# An antibody Fv against a YopX domain-containing protein

The target is a YopX protein domain-containing protein from Bacillales.

Target sequence: MKNIKILKKGHVLENGSLFDETFGYGGDEYDSFIVQYDQEGTEHLFTGIIYDCYENGNLASYYVVKDGIKHGEMVQYYLNGQVKEIKYLNNNLLEGPQKE

Starting heavy (HC) and light (LC) chains, each numbered sequentially: VH: DVQLQESGPSLVKPSQTLSLTCSVTGDSTTIYGLSWIRKFPGNRLEYMGYVRYDGDTYYNPSLKSRISITRDTSKNQYYLDLNSVTTEDTATYYCANKQLNYWGQGTLVTVSA VL: DIVLTQSPATLSVTPGNSVSLSCRASQSVNDNVHWYQQKSHESPRLLIKAAFSLHSGIPSRFSGSGSGTDFTLSINSVETEDFGMYFCQQQFDKESTFGGGTKLEIK

Co-folded model of the target and the binder:
Amino acid sequence: MKNIKILKKGHVLENGSLFDETFGYGGDEYDSFIVQYDQEGTEHLFTGIIYDCYENGNLASYYVVKDGIKHGEMVQYYLNGQVKEIKYLNNNLLEGPQKE
Amino acid sequence: DVQLQESGPSLVKPSQTLSLTCSVTGDSTTIYGLSWIRKFPGNRLEYMGYVRYDGDTYYNPSLKSRISITRDTSKNQYYLDLNSVTTEDTATYYCANKQLNYWGQGTLVTVSA
Amino acid sequence: DIVLTQSPATLSVTPGNSVSLSCRASQSVNDNVHWYQQKSHESPRLLIKAAFSLHSGIPSRFSGSGSGTDFTLSINSVETEDFGMYFCQQQFDKESTFGGGTKLEIK
Repeated sequence: MKNIKILKKGHVLENGSLFDETFGYGGDEYDSFIVQYDQEGTEHLFTGIIYDCYENGNLASYYVVKDGIKHGEMVQYYLNGQVKEIKYLNNNLLEGPQKE
Repeated sequence: DVQLQESGPSLVKPSQTLSLTCSVTGDSTTIYGLSWIRKFPGNRLEYMGYVRYDGDTYYNPSLKSRISITRDTSKNQYYLDLNSVTTEDTATYYCANKQLNYWGQGTLVTVSA
Repeated sequence: DIVLTQSPATLSVTPGNSVSLSCRASQSVNDNVHWYQQKSHESPRLLIKAAFSLHSGIPSRFSGSGSGTDFTLSINSVETEDFGMYFCQQQFDKESTFGGGTKLEIK
């Protein structure tokens, strides 16, 4: 039986970033990439773990980003903390493999 | 925390220029660009274009010959000019930040003879 | 240009039941689809960004999914304040577009 490996919630909360006002979408004319703004307002393509939380503080999702593009696992949780969905993203902005 | 407010005329005659202002209050340092969107009768939304914090613009190709979006950073104001209007330009006009998570309340502009 | 087709045009639901709203793109937009709610006499309100990311302050009963051409907004246990118009929007190509909307109404 194949086990799908995901990060522990504690690791995500300790090492990831909440998508707050320092994050946005940019990097091209149509803001296609995940960026983080520095103190001067300059956009930087983000690499790392991003998470979101429900209103009660429980982890709602996390995903892995490389050079502003979702690349790696994406995990969604129910409000009660059970895993709702796990996907592995090989996003098309990097001209990833075509599925045939 | 930021607030957006549209202002301008509610009635414009055909062939004239529709000119609207979006005023930004609150923490304007979180505005990295400003968009204009309109909603036609019948609930259809149209993205009109934006201006970035560096002054670069994008215009919807359907409006490109008629639209101008500009800014005055000293006043924290953004402007929409739409030339040569017709009755088909009657809509509620919204300004919003580029990420479309802050919206003004909207202003109805009627184009009528 | 990229056309977004929302279905159904109108969805009638009894409060407490769950629903799914569809947005289909005429070509791949990766995950660059966003969902908005608009109630009568109000401005649009961002619900979901980038297909699945819940915007700050949005109740947990809202969720998004999909990538490429097929996108879904789900509302688990609809509440009376959820009735109104729902729009998807893409910002993948230079031409940003909105879908035609789905009206969510009380059954």

Nothing here is measured in a laboratory: every structure and every effect on binding is a computed prediction.

## The light-chain loops

Engineered into the starting design, the LC Glu95Asp mutation is predicted to preserve binding. It shortens an acidic side chain in CDR-L3 while keeping the charge. The starting design has no well-defined position on the target, and Asp95 makes no persistent contact. The start remains the current lead.

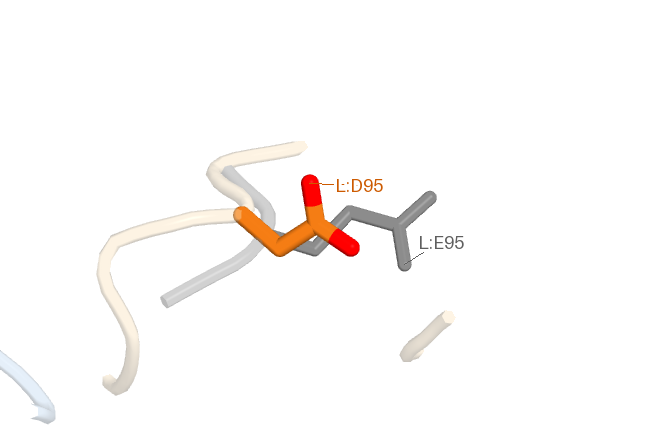
LC Glu95Asp, with no target residue near enough to draw; in the close-ups the old side chain is gray, the new one orange and target residues blue. These views use one predicted model apiece and draw its polar contacts as dashes; the text goes by what most predictions agree on, which may be fewer bonds.

If LC Lys94Leu is made, the binder is expected to bind worse. The neighbouring CDR-L3 position trades a flexible, positively charged side chain for a hydrocarbon. Neither version docks reliably, so no particular contact can be blamed, although losing a positive charge may be costly against so acidic a target. Lys94 stays.

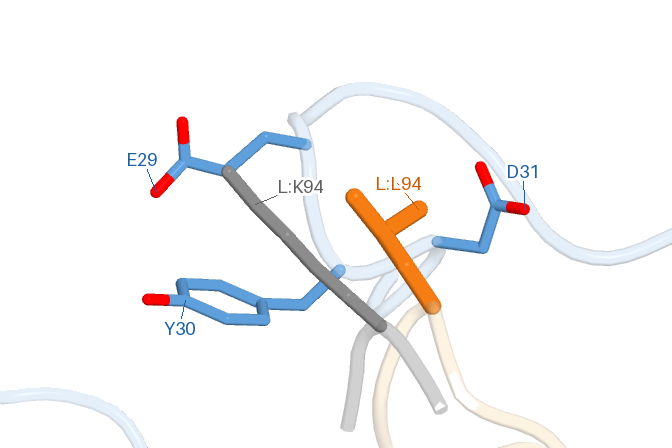
LC Lys94Leu with target Glu29, Tyr30 and Asp31, the old binder overlaid on the new pose.

With LC Asp31Asn, predicted binding decreases relative to the current lead. The amide keeps the shape of this CDR-L1 aspartate but cannot form a salt bridge. The charge may therefore matter, though the binding mode is too uncertain to show it. The aspartate is retained.

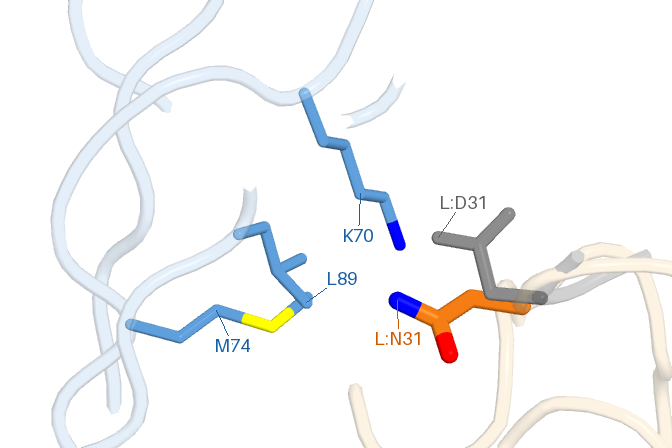
LC Asp31Asn with target Lys70, Met74 and Leu89.

## Charged positions in CDR-H2, CDR-H3 and CDR-L3

For modelled binding, HC Arg52Glu is inconsequential. It reverses a charge in CDR-H2, yet the placement of the antibody is unresolved both before and after. The mutation is not kept.

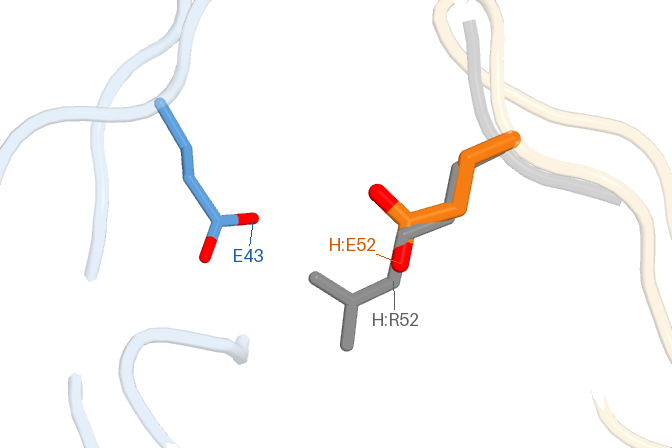
HC Arg52Glu with target Glu43, the old binder overlaid on the new pose.

Should HC Arg52Asn be adopted, the target is predicted to be held more weakly. Since glutamate is tolerated here, loss of positive charge alone cannot be the reason. The shorter reach of asparagine might contribute, but there are no dependable contacts to check this against. Arg52 stays.

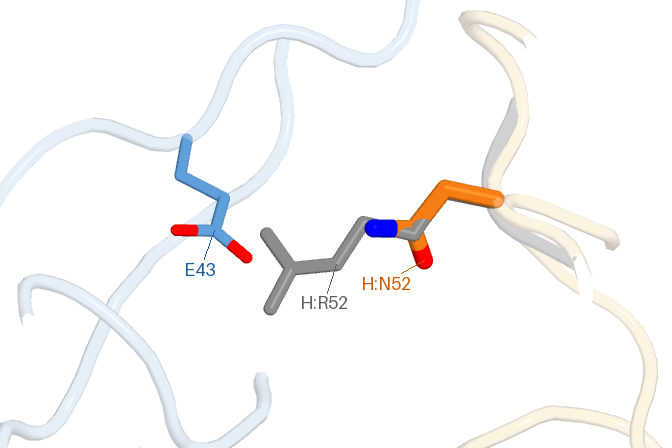
HC Arg52Asn with target Glu43, the old binder overlaid on the new pose.

In the HC Lys98Ser variant, computed recognition of the target is poorer than in the current lead. Serine gives up both length and charge at this CDR-H3 position. The complex remains ill defined, and the design is set aside.

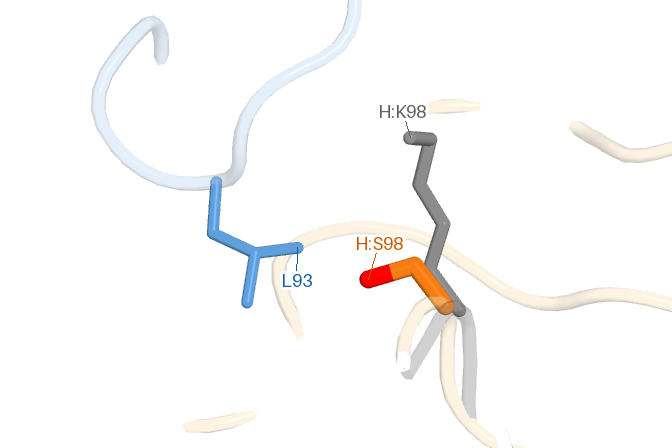
HC Lys98Ser with target Leu93, the old binder overlaid on the new pose.

Introduced at the same position, HC Lys98Asn loosens predicted binding, again without a reliable pose. Both replacements are short, polar and neutral, which suggests that lysine contributes through its reach, its charge or both. Lys98 is retained.

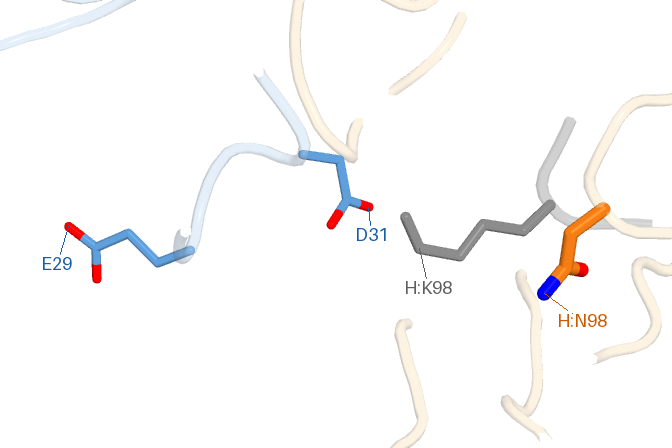
HC Lys98Asn with target Glu29 and Asp31.

If LC Glu95Ile is made, the binder is expected to bind about equally well. The docking is still uncertain. With both a shorter acid and a branched hydrocarbon making little difference, this position probably contributes little, and the current lead is unchanged.

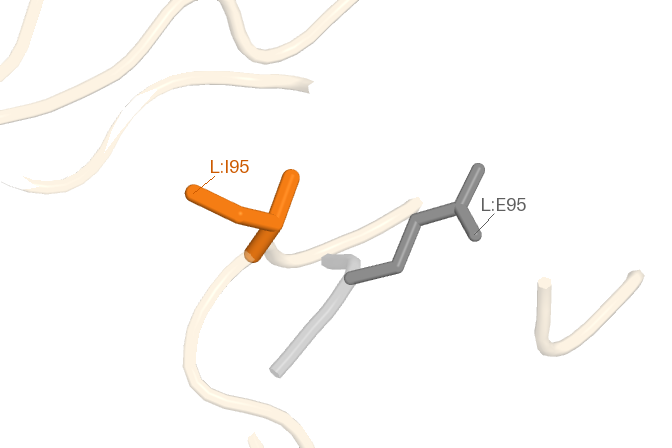
LC Glu95Ile, the old binder overlaid on the new pose, with no target residue near enough to draw.

With HC Asp54Lys, binding is expected to increase relative to the current lead. The antibody now settles into a defined pose, in which this CDR-H2 lysine forms a hydrogen bond with target Thr42. That threonine lies in an acidic stretch that includes Glu40 and Glu43. An aspartate would plausibly be repelled there, whereas a lysine complements the local charge, so the benefit may extend beyond the hydrogen bond. This design becomes the current lead.

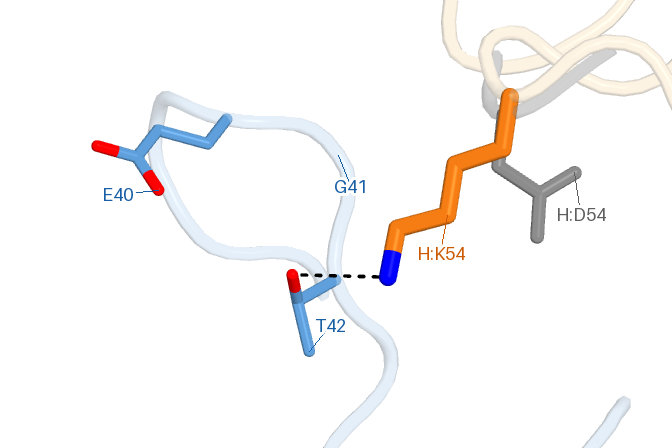
HC Asp54Lys with target Glu40, Gly41 and Thr42, the old binder overlaid on the new pose.

## CDR-H1 and CDR-L2

For predicted binding, HC Thr30Phe makes little difference. The threonine in CDR-H1 rests against target Glu21, and the larger phenylalanine reaches Thr22 as well. Meanwhile HC Tyr53 loses its contact with target Glu40. The gain and loss may cancel, and an aromatic ring offers nothing to balance the charge of Glu21. The mutation is not carried forward.

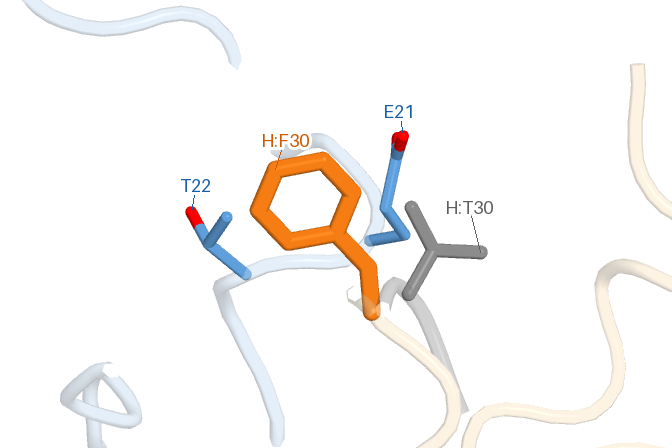
HC Thr30Phe with target Glu21 and Thr22.

Should LC Leu54Ile be adopted, the model has the target held more tightly. Both isomers lie against target Tyr54, a suitable aromatic partner for an aliphatic side chain in CDR-L2. The differences appear elsewhere: HC Gln99 gains contact with target Gly24, HC Thr30 loses contact with target Glu21, and LC Ser53 gives up a hydrogen bond to target Asp52. Branching nearer the backbone may reseat the antibody slightly, but these contacts do not clearly explain the gain. Ile54 joins HC Lys54 in the current lead.

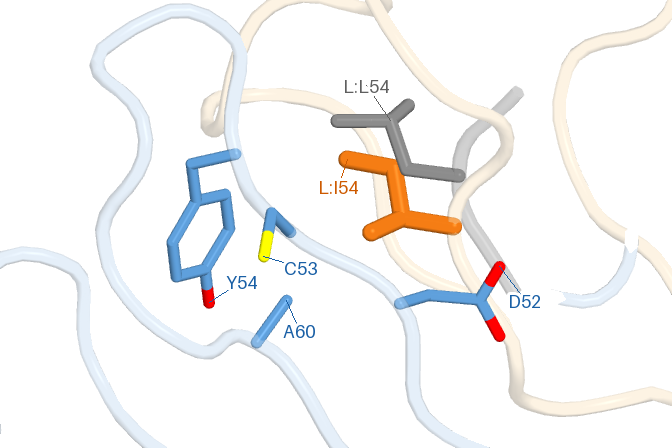
LC Leu54Ile with target Asp52, Cys53, Tyr54 and Ala60.

In the HC Tyr32Arg variant, predicted recognition is far poorer than in the current lead. The CDR-H1 tyrosine fits against target Thr22, Tyr37 and Gly41, whereas arginine keeps only Tyr37. New contacts do not compensate: HC Thr30 returns to target Glu21, HC Arg52 hydrogen-bonds to the backbone of target Asp28, and LC Ser63 to target Lys84. The site seems to need a broad ring that bridges separate target segments, and a positive charge is no substitute. Tyr32 stays.

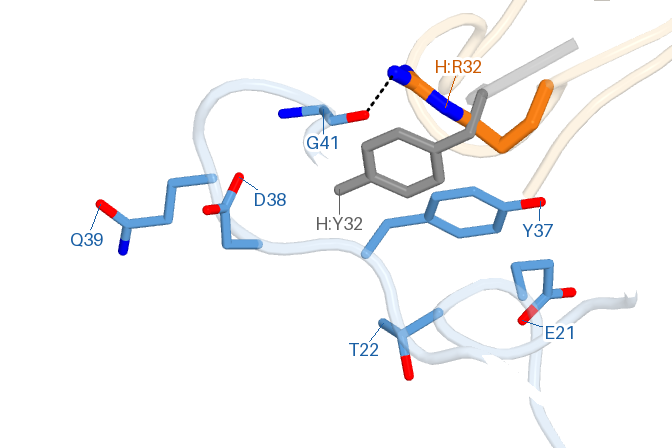
HC Tyr32Arg with target Glu21, Thr22, Tyr37, Asp38, Gln39 and Gly41.

Engineered into the current lead, HC Thr30Arg tightens predicted binding. Threonine has no lasting contact in this background, while arginine lies along target Glu21 and forms a salt bridge with it. Phenylalanine also reached this glutamate, without benefit in an earlier background, so charge pairing is the likelier source of the gain than bulk.

The surrounding interface adjusts too. LC Lys49 gains a hydrogen bond to the backbone of target Phe19, and LC Phe52 meets target Ser61. HC Tyr32 and Tyr53 lose contact with target Gly41, and HC Gln99 no longer packs against target Phe23. Arg30 is carried forward.

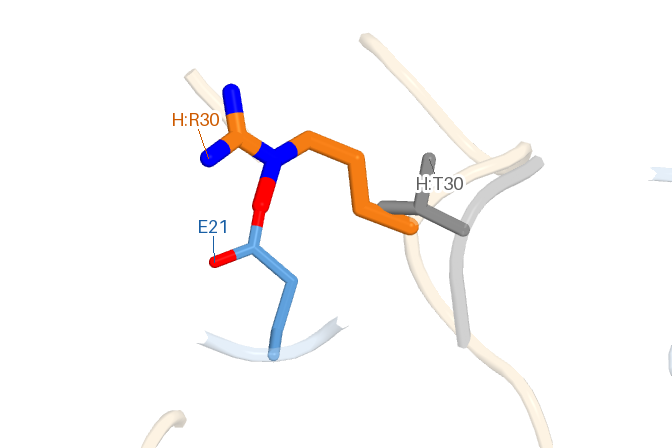
HC Thr30Arg with target Glu21.

If HC Tyr32Val is made, the binder is expected to bind far worse. Tyrosine now touches target Glu21, Thr22 and Tyr37, and the small valine reaches only Tyr37. HC Tyr53 also loses target Glu40, and LC Phe52 loses target Ser61. A long charged residue and a compact hydrophobic one thus both lose Thr22 and fare badly, which supports the inference that the size and shape of the ring matter. The tyrosine is kept.

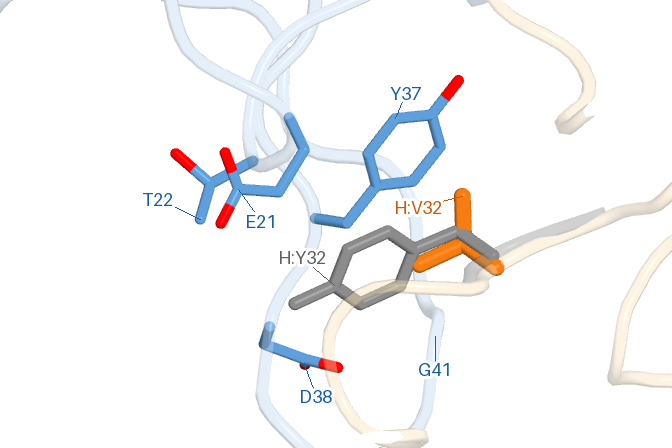
HC Tyr32Val with target Glu21, Thr22, Tyr37, Asp38 and Gly41.

## CDR-H3 and the target loop around Glu21

With HC Asn101Phe, predicted binding increases relative to the current lead. Asparagine only grazes target Asp20 and Glu21, whereas phenylalanine packs against them, and the adjacent HC Tyr102 gains a hydrogen bond to Glu21. Even acidic residues offer backbone and methylene surface for a ring to cover. The phenylalanine probably fills that space while leaving the Glu21 carboxylate to polar partners. The mutation is kept.

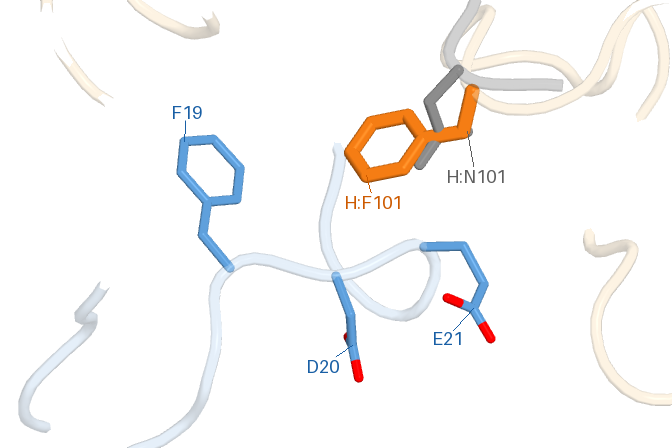
HC Asn101Phe with target Phe19, Asp20 and Glu21.

## The assembled interface

The best design overall is HC Thr30Arg + HC Asp54Lys + HC Asn101Phe + LC Leu54Ile. It is predicted to bind far better than the start, with a confidently modelled interface.

Final sequences: VH: DVQLQESGPSLVKPSQTLSLTCSVTGDSTRIYGLSWIRKFPGNRLEYMGYVRYKGDTYYNPSLKSRISITRDTSKNQYYLDLNSVTTEDTATYYCANKQLFYWGQGTLVTVSA VL: DIVLTQSPATLSVTPGNSVSLSCRASQSVNDNVHWYQQKSHESPRLLIKAAFSIHSGIPSRFSGSGSGTDFTLSINSVETEDFGMYFCQQQFDKESTFGGGTKLEIK

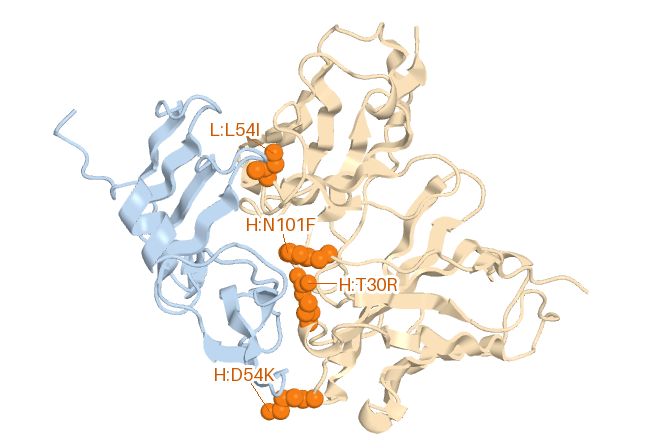
The whole final complex, with the target pale blue, the binder pale orange and the side chains that differ from the start as orange spheres.

The predictions favor surrounding target Glu21 with complementary side chains: a long cation at HC position 30, aromatic rings at HC 32 and 101, and a hydrogen-bond donor at HC 102. HC Tyr32 also spans target Thr22 and Tyr37 and is the most sensitive position tested. HC Gln99 adds hydrogen bonds to the backbone of target Glu21 and Phe23.

They also favor basic residues along the neighbouring acidic surface. HC Lys54 now rests on target Gly41 and Thr42. HC Lys98 forms a salt bridge with target Asp31 and a hydrogen bond to the Tyr25 backbone. LC Lys94 lies against target Tyr30 and Asp31 and bonds to the Glu29 backbone. HC Arg52 pairs with target Asp31 and Glu43, although its charge proved dispensable before a pose emerged.

Elsewhere the favored charge follows the local partner: LC Asp31 pairs with target Lys70, and LC Lys49 with target Asp52. Against target Tyr54, isoleucine is preferred to leucine at LC 54. LC Asn32 and Gln91 cover target Tyr25, and LC Phe52 lies on Met74 and Gln76, but these positions are untested.

Above all, the predictions argue against giving up the ring at HC 32 or placing an acid at HC 54. They also disfavor asparagine at HC 52 and neutralizing HC Lys98, LC Lys94 or LC Asp31, with less certainty because those tests lack a reliable pose.